The surface this binder covers is a mixed patch on a bacterial GIY-YIG domain-containing protein. Strand residues Glu52, Asp53 and Phe54 run into the loop residues Leu55 and Thr56, with Met1 close by. Helical residues flank them: Asn58, Glu59, Lys62, Arg63, Phe66 and Trp75. The patch therefore offers greasy side chains, exposed backbone and charges of both signs.

Target sequence: MAIVYILFSETTNKIYTGSSHENDFSVRLKSHNAGKVRSTKFGKPWKLIHKEDFLTYNEARKRELFLKTGAGRNWIKNSVKIR

The binder is a nanobody, a single antibody domain that grips mainly through three loops, CDR1 to CDR3. Residues are numbered sequentially along each chain.

Starting binder sequence: QVQLVESGGGLVQAGGSLRLSCAASGLTSSIYSTGWFRQAPGKEREFVAAINRGGSTEYADSVKGRFTISRDNSKNTQYLQMNSLKPEDTAVYYCAANVREYGPSGPSDTYWGQGTQVTVSS

In silico complex, binder last:
């Protein structure tokens, strides 16, 4: 199993979209919040606001790439509740 | 919503073959990937094989060359042909599907079958 996840930073009002294997996610979230990931170190703390499950990492990666496009960011703005 | 019904599990001797089936019903036009996972006692559930809407296949390294995933779109059924079976293939096999109920840009959900036991004796 793999996942696509979207994190939100109240510090910067920004989102981060990533993918991982399902059993790696808790470690990845801890790494983001420990400042160990370059793309997210200045926005900590990060919280999970959206998650999607996939049978394979390849399918999760395709979804992640879509969500990083203009159309995908627009979908996030319209469909994902930020709290 | 999608329902998955599995069949074809059982007991087989090492070196033998078995074919698993997974019939899908409900919102089957919303399925974009189907596949198989397995779980042996005391182990984590592991990926076996998957096939997407475009016909692209993926296999775990441990089953490449021995297992083949295929589908029959007219029956909304996918198959796992398992050849050259080994005792380490003994597990409960789960059919799974990724579904986008709200269109191709919408979120993915995962649906699971009940599982079917495959036992490979030496």
């Amino acid at each position: 199993m793999a996942i696509v996840y979207i994190l939100f930073s109240e510090t910067t009002n920004k989102i981060y979209t990533g993918s991982s294997h399902e059993n790696d996610f808790s470690v990845r979230l801890k790494s983001h919040n420990a400042g160990k990931v370059r793309s997210t170190k200045f926005g900590k703390p990060w919280k999970l606001i959206h998650k999607e499950d996939f049978l394979t990492y390849n399918e999760a990666r395709k979804r992640e790439l879509f969500l990083k496009t203009g159309a995908g960011r627009n979908w996030i703005k319209n469909s994902v509740k930020i709290r | 919503q999608v329902q998955l019904v599995e069949s074809g599990g059982g007991l087989v001797q090492a070196g033998g073959s078995l074919r698993l089936s997974c019939a899908a019903s409900g919102l089957t036009s919303s399925i974009y990937s189907t596949g198989w996972f397995r779980q042996a006692p005391g182990k984590e559930r592991e990926f076996v094989a998957a096939i997407n809407r475009g016909g692209s296949t993926e296999y775990a390294d441990s089953v490449k060359g021995r297992f083949t995933i295929s589908r029959d779109n007219s029956k909304n059924t996918q198959y796992l042909q398992m050849n050259s079976l080994k005792p380490e293939d003994t597990a409960v096999y789960y059919c799974a599907a990724n579904v986008r109920e709200y269109g191709p840009s919408g979120p993915s959900d995962t649906y699971w079958g009940q599982g079917t036991q495959v036992t490979v004796s030496s």

Nothing here was measured in a lab: the structures are computed, and each effect is called by how a structure prediction model scores the interface. Each trial edits the current lead, and its edits are kept only if binding is predicted to improve.

In CDR2, the binder's Glu58 hydrogen-bonds to the target's Thr56 and packs against Thr56 and Asn58. In CDR3, Ala97 only grazes Leu55. If Glu58Asp/Ala97Glu were made, would binding to the target suffer? Yes, it is predicted to suffer badly, so the lead stands. Asp58 keeps only a light touch on Thr56, and Glu97 finds no lasting contact. Nearby, the binder's Ser33 gains a hydrogen bond to the target's Glu59 while Asn52 loses its own. Asp carries the same charge as Glu but is shorter, which may leave it short of the helix.

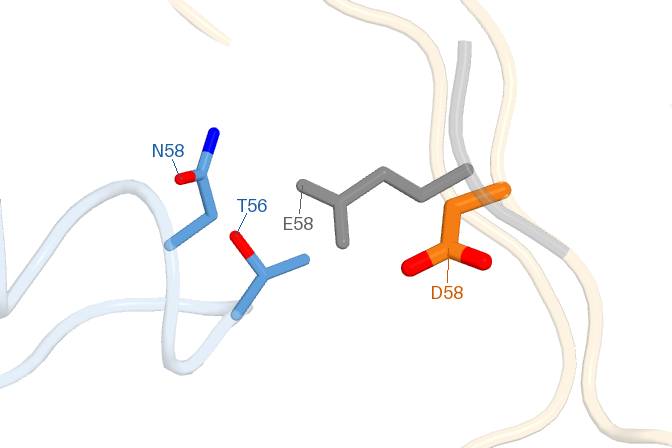
Glu58Asp in close-up beside the target's Thr56 and Asn58, with the old side chain gray, the new one orange and the target blue. Here and below, any dashes link polar atoms that lie close in one sampled model; the text counts only contacts that most of the models share.

Further along CDR3, Arg100 sits near the target's Arg63, a pairing of like charges. Ser105 makes backbone hydrogen bonds to Arg63 and Trp75 and rests on Phe66. Does the Arg100Tyr/Ser105Pro variant still hold onto the target as well as before? No, it is predicted to hold on far less well, and neither edit is kept. Tyr100 merely brushes Phe54. Pro105 keeps Phe66 and the bond to Arg63 but not the one to Trp75, and neighboring Gly106 loses its backbone bond to Arg63. Proline's rigidity may disturb this loop, though the trial can't separate the two edits.

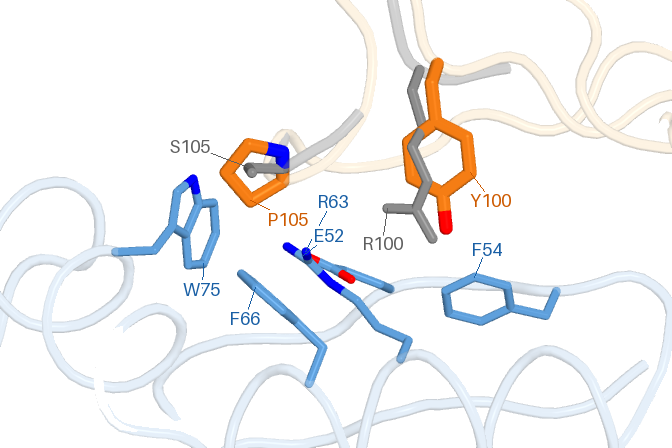
Arg100Tyr and Ser105Pro near the target's Glu52, Phe54, Arg63, Phe66 and Trp75.

Tyr32 in CDR1 lightly touches the target's Glu59, Ala50 in CDR2 grazes Thr56, and Arg100 is still beside Arg63. After Tyr32Glu/Ala50Val/Arg100Asn, how well does this binder bind? Probably less well than before, by a plain margin, so the lead is unchanged. Val50 does gain packing on Leu55 and Thr56, but Asn100 has no lasting contact, and the binder's Asn52 and Asn98 both lose hydrogen bonds. One possible contributor is Glu32, which places a negative charge by the target's negative Glu59.

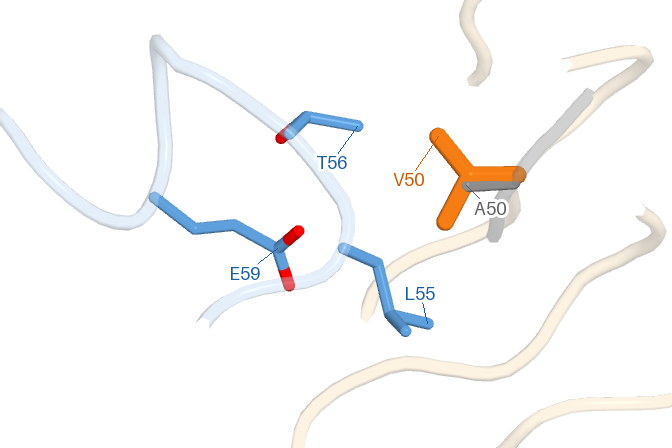
Ala50Val beside the target's Leu55, Thr56 and Glu59.

Three CDR3 residues come next. Asn98 hydrogen-bonds to the backbone of Asp53 and Leu55 and packs on Phe54 and Leu55; Gly106 makes a backbone bond to Arg63; Pro107 packs on Glu52 and Trp75. Might the Asn98Met/Gly106Tyr/Pro107Phe variant be expected to bind the target more poorly? Yes, plainly poorer binding is expected, and the edits are dropped. The whole binder shifts. Met98 still packs well and Tyr106 reaches His50, Glu52 and Trp75, but Phe107 loses its hold and Ser105 loses its bond to Arg63. Large aromatic rings may simply crowd this stretch.

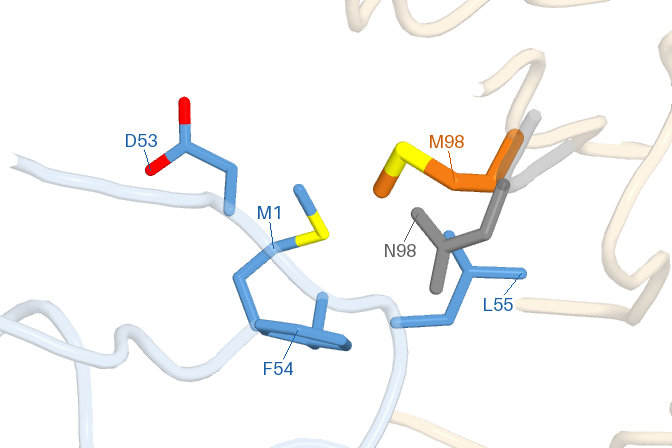
Asn98Met near the target's Met1, Asp53, Phe54 and Leu55.

Asn52 in CDR2 hydrogen-bonds to the target's Glu59, Ala96 in CDR3 packs on Leu55, and Ser105 holds Arg63, Trp75 and Phe66. If Asn52Arg/Ala96Met/Ser105Trp were made, would binding to the target suffer? Yes, severely, according to the prediction, and the lead remains. The model finds no placement it trusts, so there are no new contacts to read. All three replacements are bulkier, and that may be too much for a close fit.

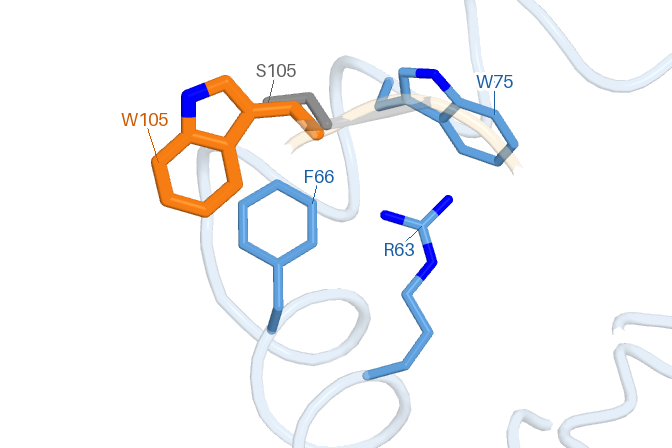
Ser105Trp facing the target's Arg63, Phe66 and Trp75.

Gly35 in CDR1 grazes Leu55, while Ser105 has the contacts just described. Does the Gly35Pro/Ser105Tyr variant still hold onto the target as well as before? No, its predicted grip is far weaker, and the lead is kept. Again the binding position is unresolved, so contacts can't explain the loss. Replacing flexible glycine with rigid proline could be part of it.

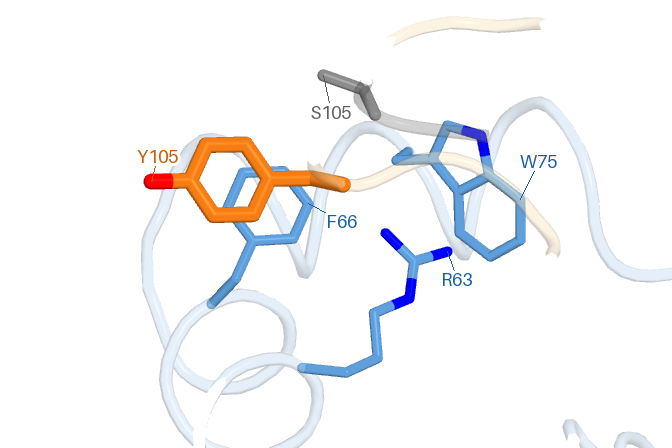
Ser105Tyr, laid onto the earlier pose, near the target's Arg63, Phe66 and Trp75.

Ala50 touches Thr56 lightly, and Asn98 has its two backbone-directed bonds and its packing on Phe54 and Leu55. After Ala50Met/Asn98Arg, how well does this binder bind? Probably less well than before, by a plain margin, and neither edit carries forward. Locally the contacts look richer: Met50 packs on Leu55, Thr56 and Glu59, and Arg98 keeps its bond to the Asp53 backbone while packing on Asp53, Phe54 and Leu55. Yet Asn52, Ala96 and Gly106 all lose their listed contacts, so the larger side chains may gain their room at the neighbors' expense.

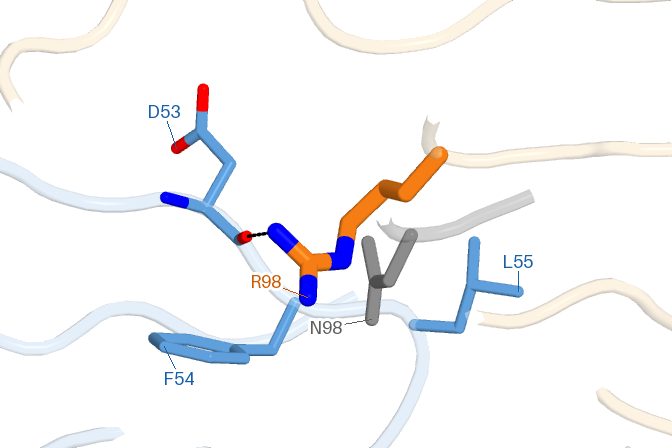
Asn98Arg beside the target's Asp53, Phe54 and Leu55.

Tyr32 and Gly35 make only light contacts, with Glu59 and Leu55 respectively. Ser108 in CDR3 hydrogen-bonds to the Asp53 backbone and packs on Phe54. Might the Tyr32Ser/Gly35Asp/Ser108Leu variant be expected to bind the target more poorly? Yes, much poorer binding is expected, and the lead stands. No reliable pose emerges. Leucine's side chain can't form the hydrogen bond that serine's does, a plausible part of the loss.

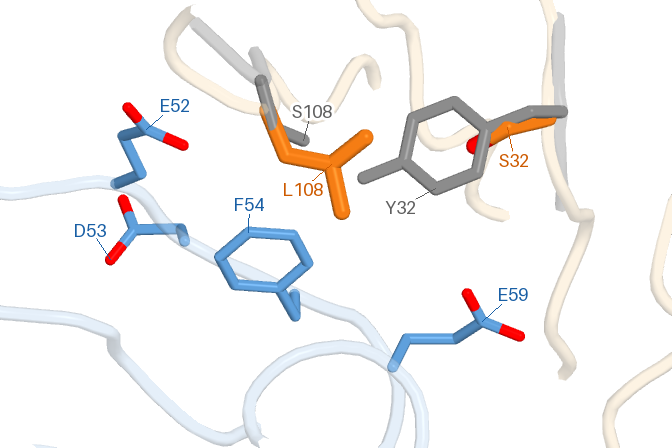
Tyr32Ser and Ser108Leu, laid onto the earlier pose, near the target's Glu52, Asp53, Phe54 and Glu59.

Thr34 in CDR1 grazes Leu55, Ser105 bonds to Arg63 and Trp75, and Gly106 bonds to Arg63 through its backbone. If Thr34Trp/Ser105Glu/Gly106Trp were made, would binding to the target suffer? Yes, by a large margin in the prediction, so all three are set aside. The model can't place this variant with confidence. Two bulky tryptophans, one replacing the smallest residue there is, may be hard to fit.

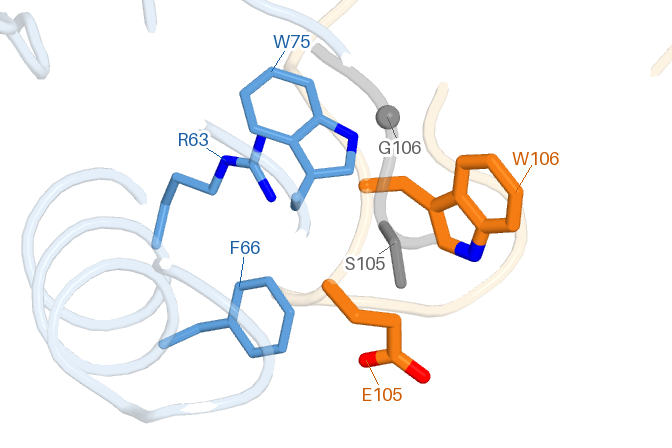
Ser105Glu and Gly106Trp near the target's Arg63, Phe66 and Trp75.

Ser105 and Ser108 are now edited together, the first holding Arg63, Trp75 and Phe66, the second Asp53 and Phe54. Does the Ser105Glu/Ser108Asn variant still hold onto the target as well as before? Yes, and plainly better, by prediction; both edits join the current lead. Glu105 keeps its backbone bond to Arg63 and its packing on Phe66, though the bond to Trp75 goes. Asn108 still bonds to the Asp53 backbone and adds a backbone bond to Glu52, with packing on Glu52 and Phe54. A negative side chain near positive Arg63 may help, but the two edits aren't separated.

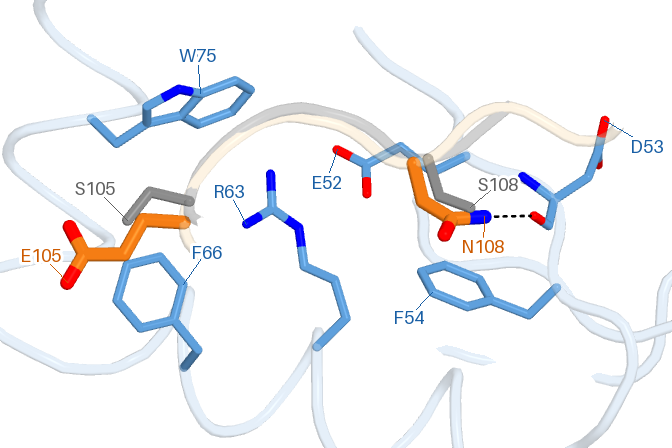
Ser105Glu and Ser108Asn near the target's Glu52, Asp53, Phe54, Arg63, Phe66 and Trp75.

In this lead, Ser33 in CDR1 lightly touches Leu55 and Glu59, Ala96 packs on Leu55, and Asn98 packs on Phe54 and Leu55 and hydrogen-bonds to the Leu55 backbone. After Ser33Asn/Ala96Gln/Asn98His, how well does this binder bind? Probably far less well than before, so the lead doesn't change. No trustworthy pose is available. Swapping small, nonpolar Ala96 for larger, polar glutamine looks ill-suited to greasy Leu55, though the other edits may matter as much.

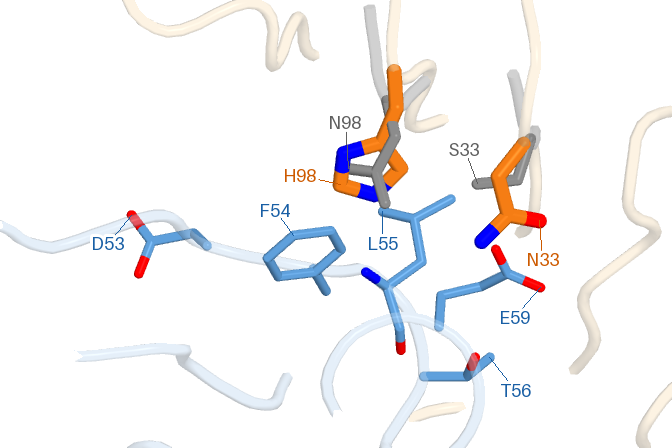
Ser33Asn and Asn98His, laid onto the earlier pose, near the target's Asp53, Phe54, Leu55, Thr56 and Glu59.

Asn98 has the contacts just given, Arg100 now only brushes Phe54, and Thr110, near the end of CDR3, packs on Met1 and bonds to the Asp53 backbone. Might the Asn98Asp/Arg100Lys/Thr110Val variant be expected to bind the target more poorly? No; it should bind plainly better, and all three edits enter the lead. Asp98 and Lys100 keep their predecessors' contacts. Val110 gives up the hydrogen bond but packs on Met1, Asp53, Phe54 and Leu55. A nonpolar side chain suits that largely greasy cluster, which may explain some of the gain.

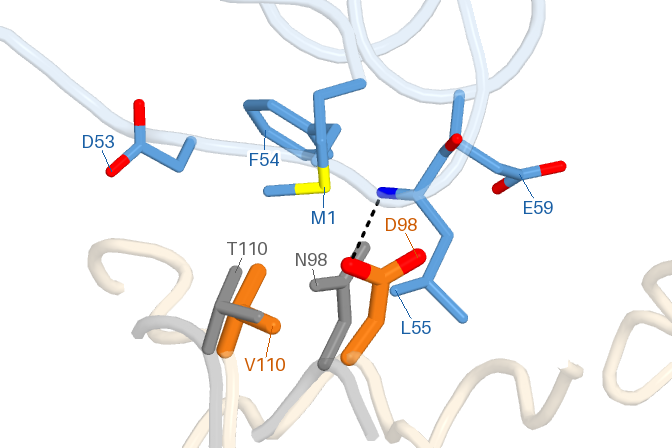
Asn98Asp and Thr110Val near the target's Met1, Asp53, Phe54, Leu55 and Glu59.

Asp98 packs on Phe54 and Leu55 and bonds to the Leu55 backbone, Gly106 bonds to Arg63, and Pro107 packs on Glu52 and Trp75. If Asp98Thr/Gly106Lys/Pro107Val were made, would binding to the target suffer? Yes, heavily, the model predicts, and the lead is retained. The binder moves: Thr98 keeps only Leu55, Lys106 and Val107 hold nothing for long, and Glu105 loses both Arg63 and Phe66. Lysine brings a positive charge toward positive Arg63, which may help push the loop away.

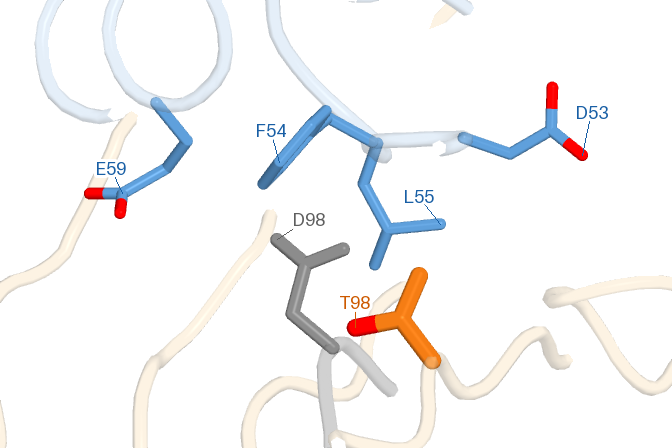
Asp98Thr near the target's Asp53, Phe54, Leu55 and Glu59.

Ala97 grazes Leu55, and Pro107 still packs on Glu52 and Trp75. Does the Ala97Asp/Pro107Thr variant still hold onto the target as well as before? No, far less well, by prediction, and the edits are discarded. The modelled position is too uncertain to interpret. Polar threonine may be a poorer partner than proline for aromatic Trp75.

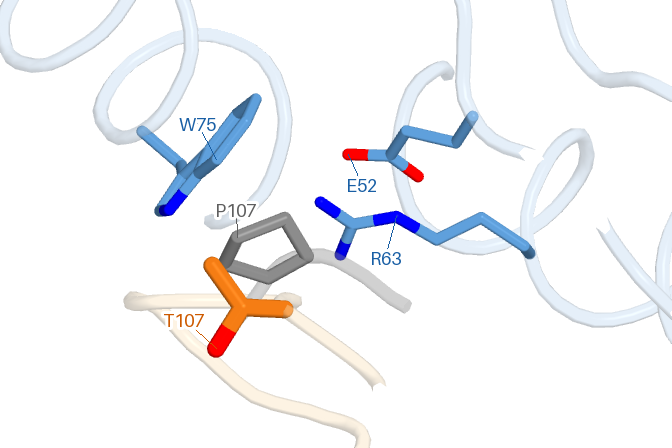
Pro107Thr near the target's Glu52, Arg63 and Trp75.

Glu58 hydrogen-bonds to Thr56 and Asn58 and packs on both. Asn108 bonds to Glu52 through its backbone and to the Asp53 backbone through its side chain, and packs on Phe54. After Glu58Ser/Asn108Met, how well does this binder bind? Probably far less well than before, so the lead stays. Met108 keeps much of its footing, now bonding backbone to backbone with Asp53. Ser58 holds nothing, probably because it is too short, and Ala96 also loses Leu55.

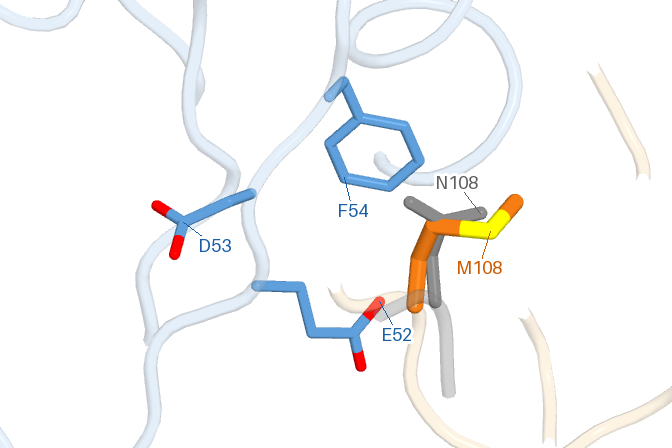
Asn108Met near the target's Glu52, Asp53 and Phe54.

Ser33 touches Leu55 and Glu59 lightly, and Asn108 has the contacts just described. Might the Ser33Ile/Asn108Leu variant be expected to bind the target more poorly? Yes, much poorer binding is expected, and neither edit is kept. There is no dependable pose to inspect. Leucine can't replace asparagine's side-chain hydrogen bond, which may contribute.

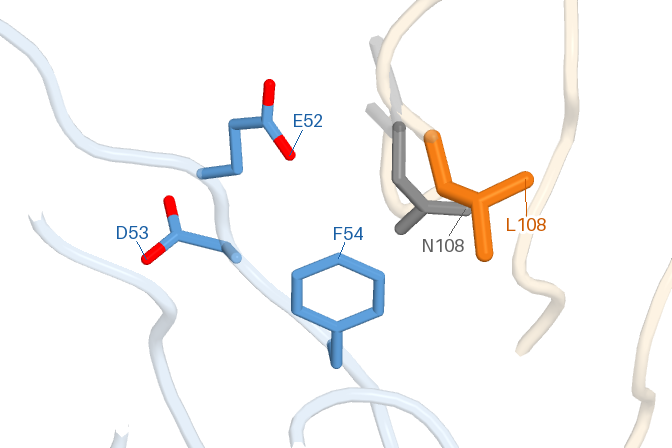
Asn108Leu near the target's Glu52, Asp53 and Phe54.

Glu105 makes a backbone bond to Arg63 and packs on Phe66, next to Pro107 on Glu52 and Trp75. If Glu105Asp/Pro107Gln were made, would binding to the target suffer? Yes, very much so, the prediction says, and the lead is unchanged. Neither new residue keeps a lasting contact. Asp105 retains the negative charge but is shorter, so charge alone may not be enough here.

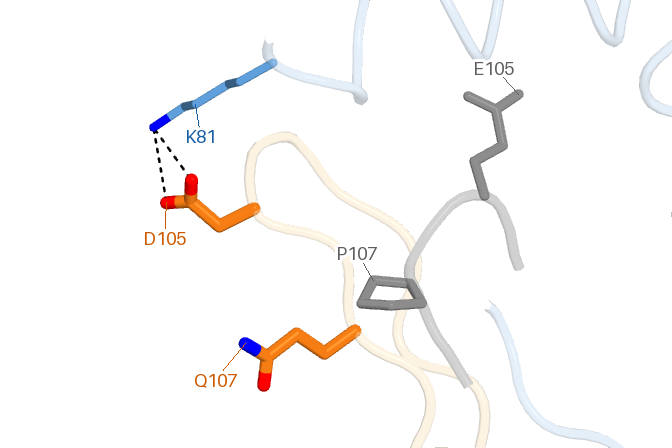
Glu105Asp and Pro107Gln, with the old binder laid onto the new pose, near the target's Lys81.

The overall best is thus the lead carrying Ser105Glu, Ser108Asn, Asn98Asp, Arg100Lys and Thr110Val. It is predicted to bind far better than the starting design, with a confidently modelled interface.

Final binder sequence: QVQLVESGGGLVQAGGSLRLSCAASGLTSSIYSTGWFRQAPGKEREFVAAINRGGSTEYADSVKGRFTISRDNSKNTQYLQMNSLKPEDTAVYYCAADVKEYGPEGPNDVYWGQGTQVTVSS

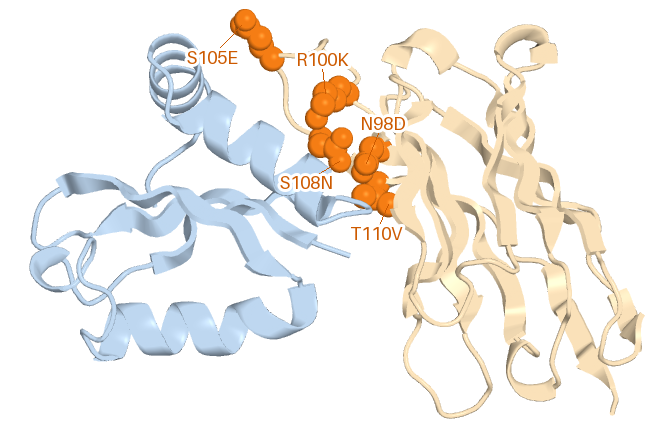
The whole final complex, with the target pale blue, the binder pale orange and the side chains that differ from the start shown as orange spheres.

What does this target want from a binder? The predictions favor a CDR3 that lies closely along the strand and reaches the helices. Position 98 favors a compact polar side chain, Asn or Asp, that can bond to the Leu55 backbone. Position 108 favors Asn, which bonds to the Asp53 backbone; Leu and Met appear only in variants that fare much worse. Position 110 seems to suit nonpolar Val against Met1, Phe54 and Leu55. At 105, Glu appears in the best design, while Pro, Trp, Tyr and Asp all come with large predicted losses. Gly106 and Pro107 are best left alone, since every variant that changes them is predicted to be weaker. In CDR2, Glu58 looks worth keeping at full length for Thr56 and Asn58, and Asn52 for Glu59. Small Ala96 suits Leu55. Bulk forced into the close-fitting loops is the main thing to avoid, along with new negative charge near Glu59 or positive charge near Arg63. Because nearly all these edits were tried in company, each lesson is a lead to test singly, not a settled rule.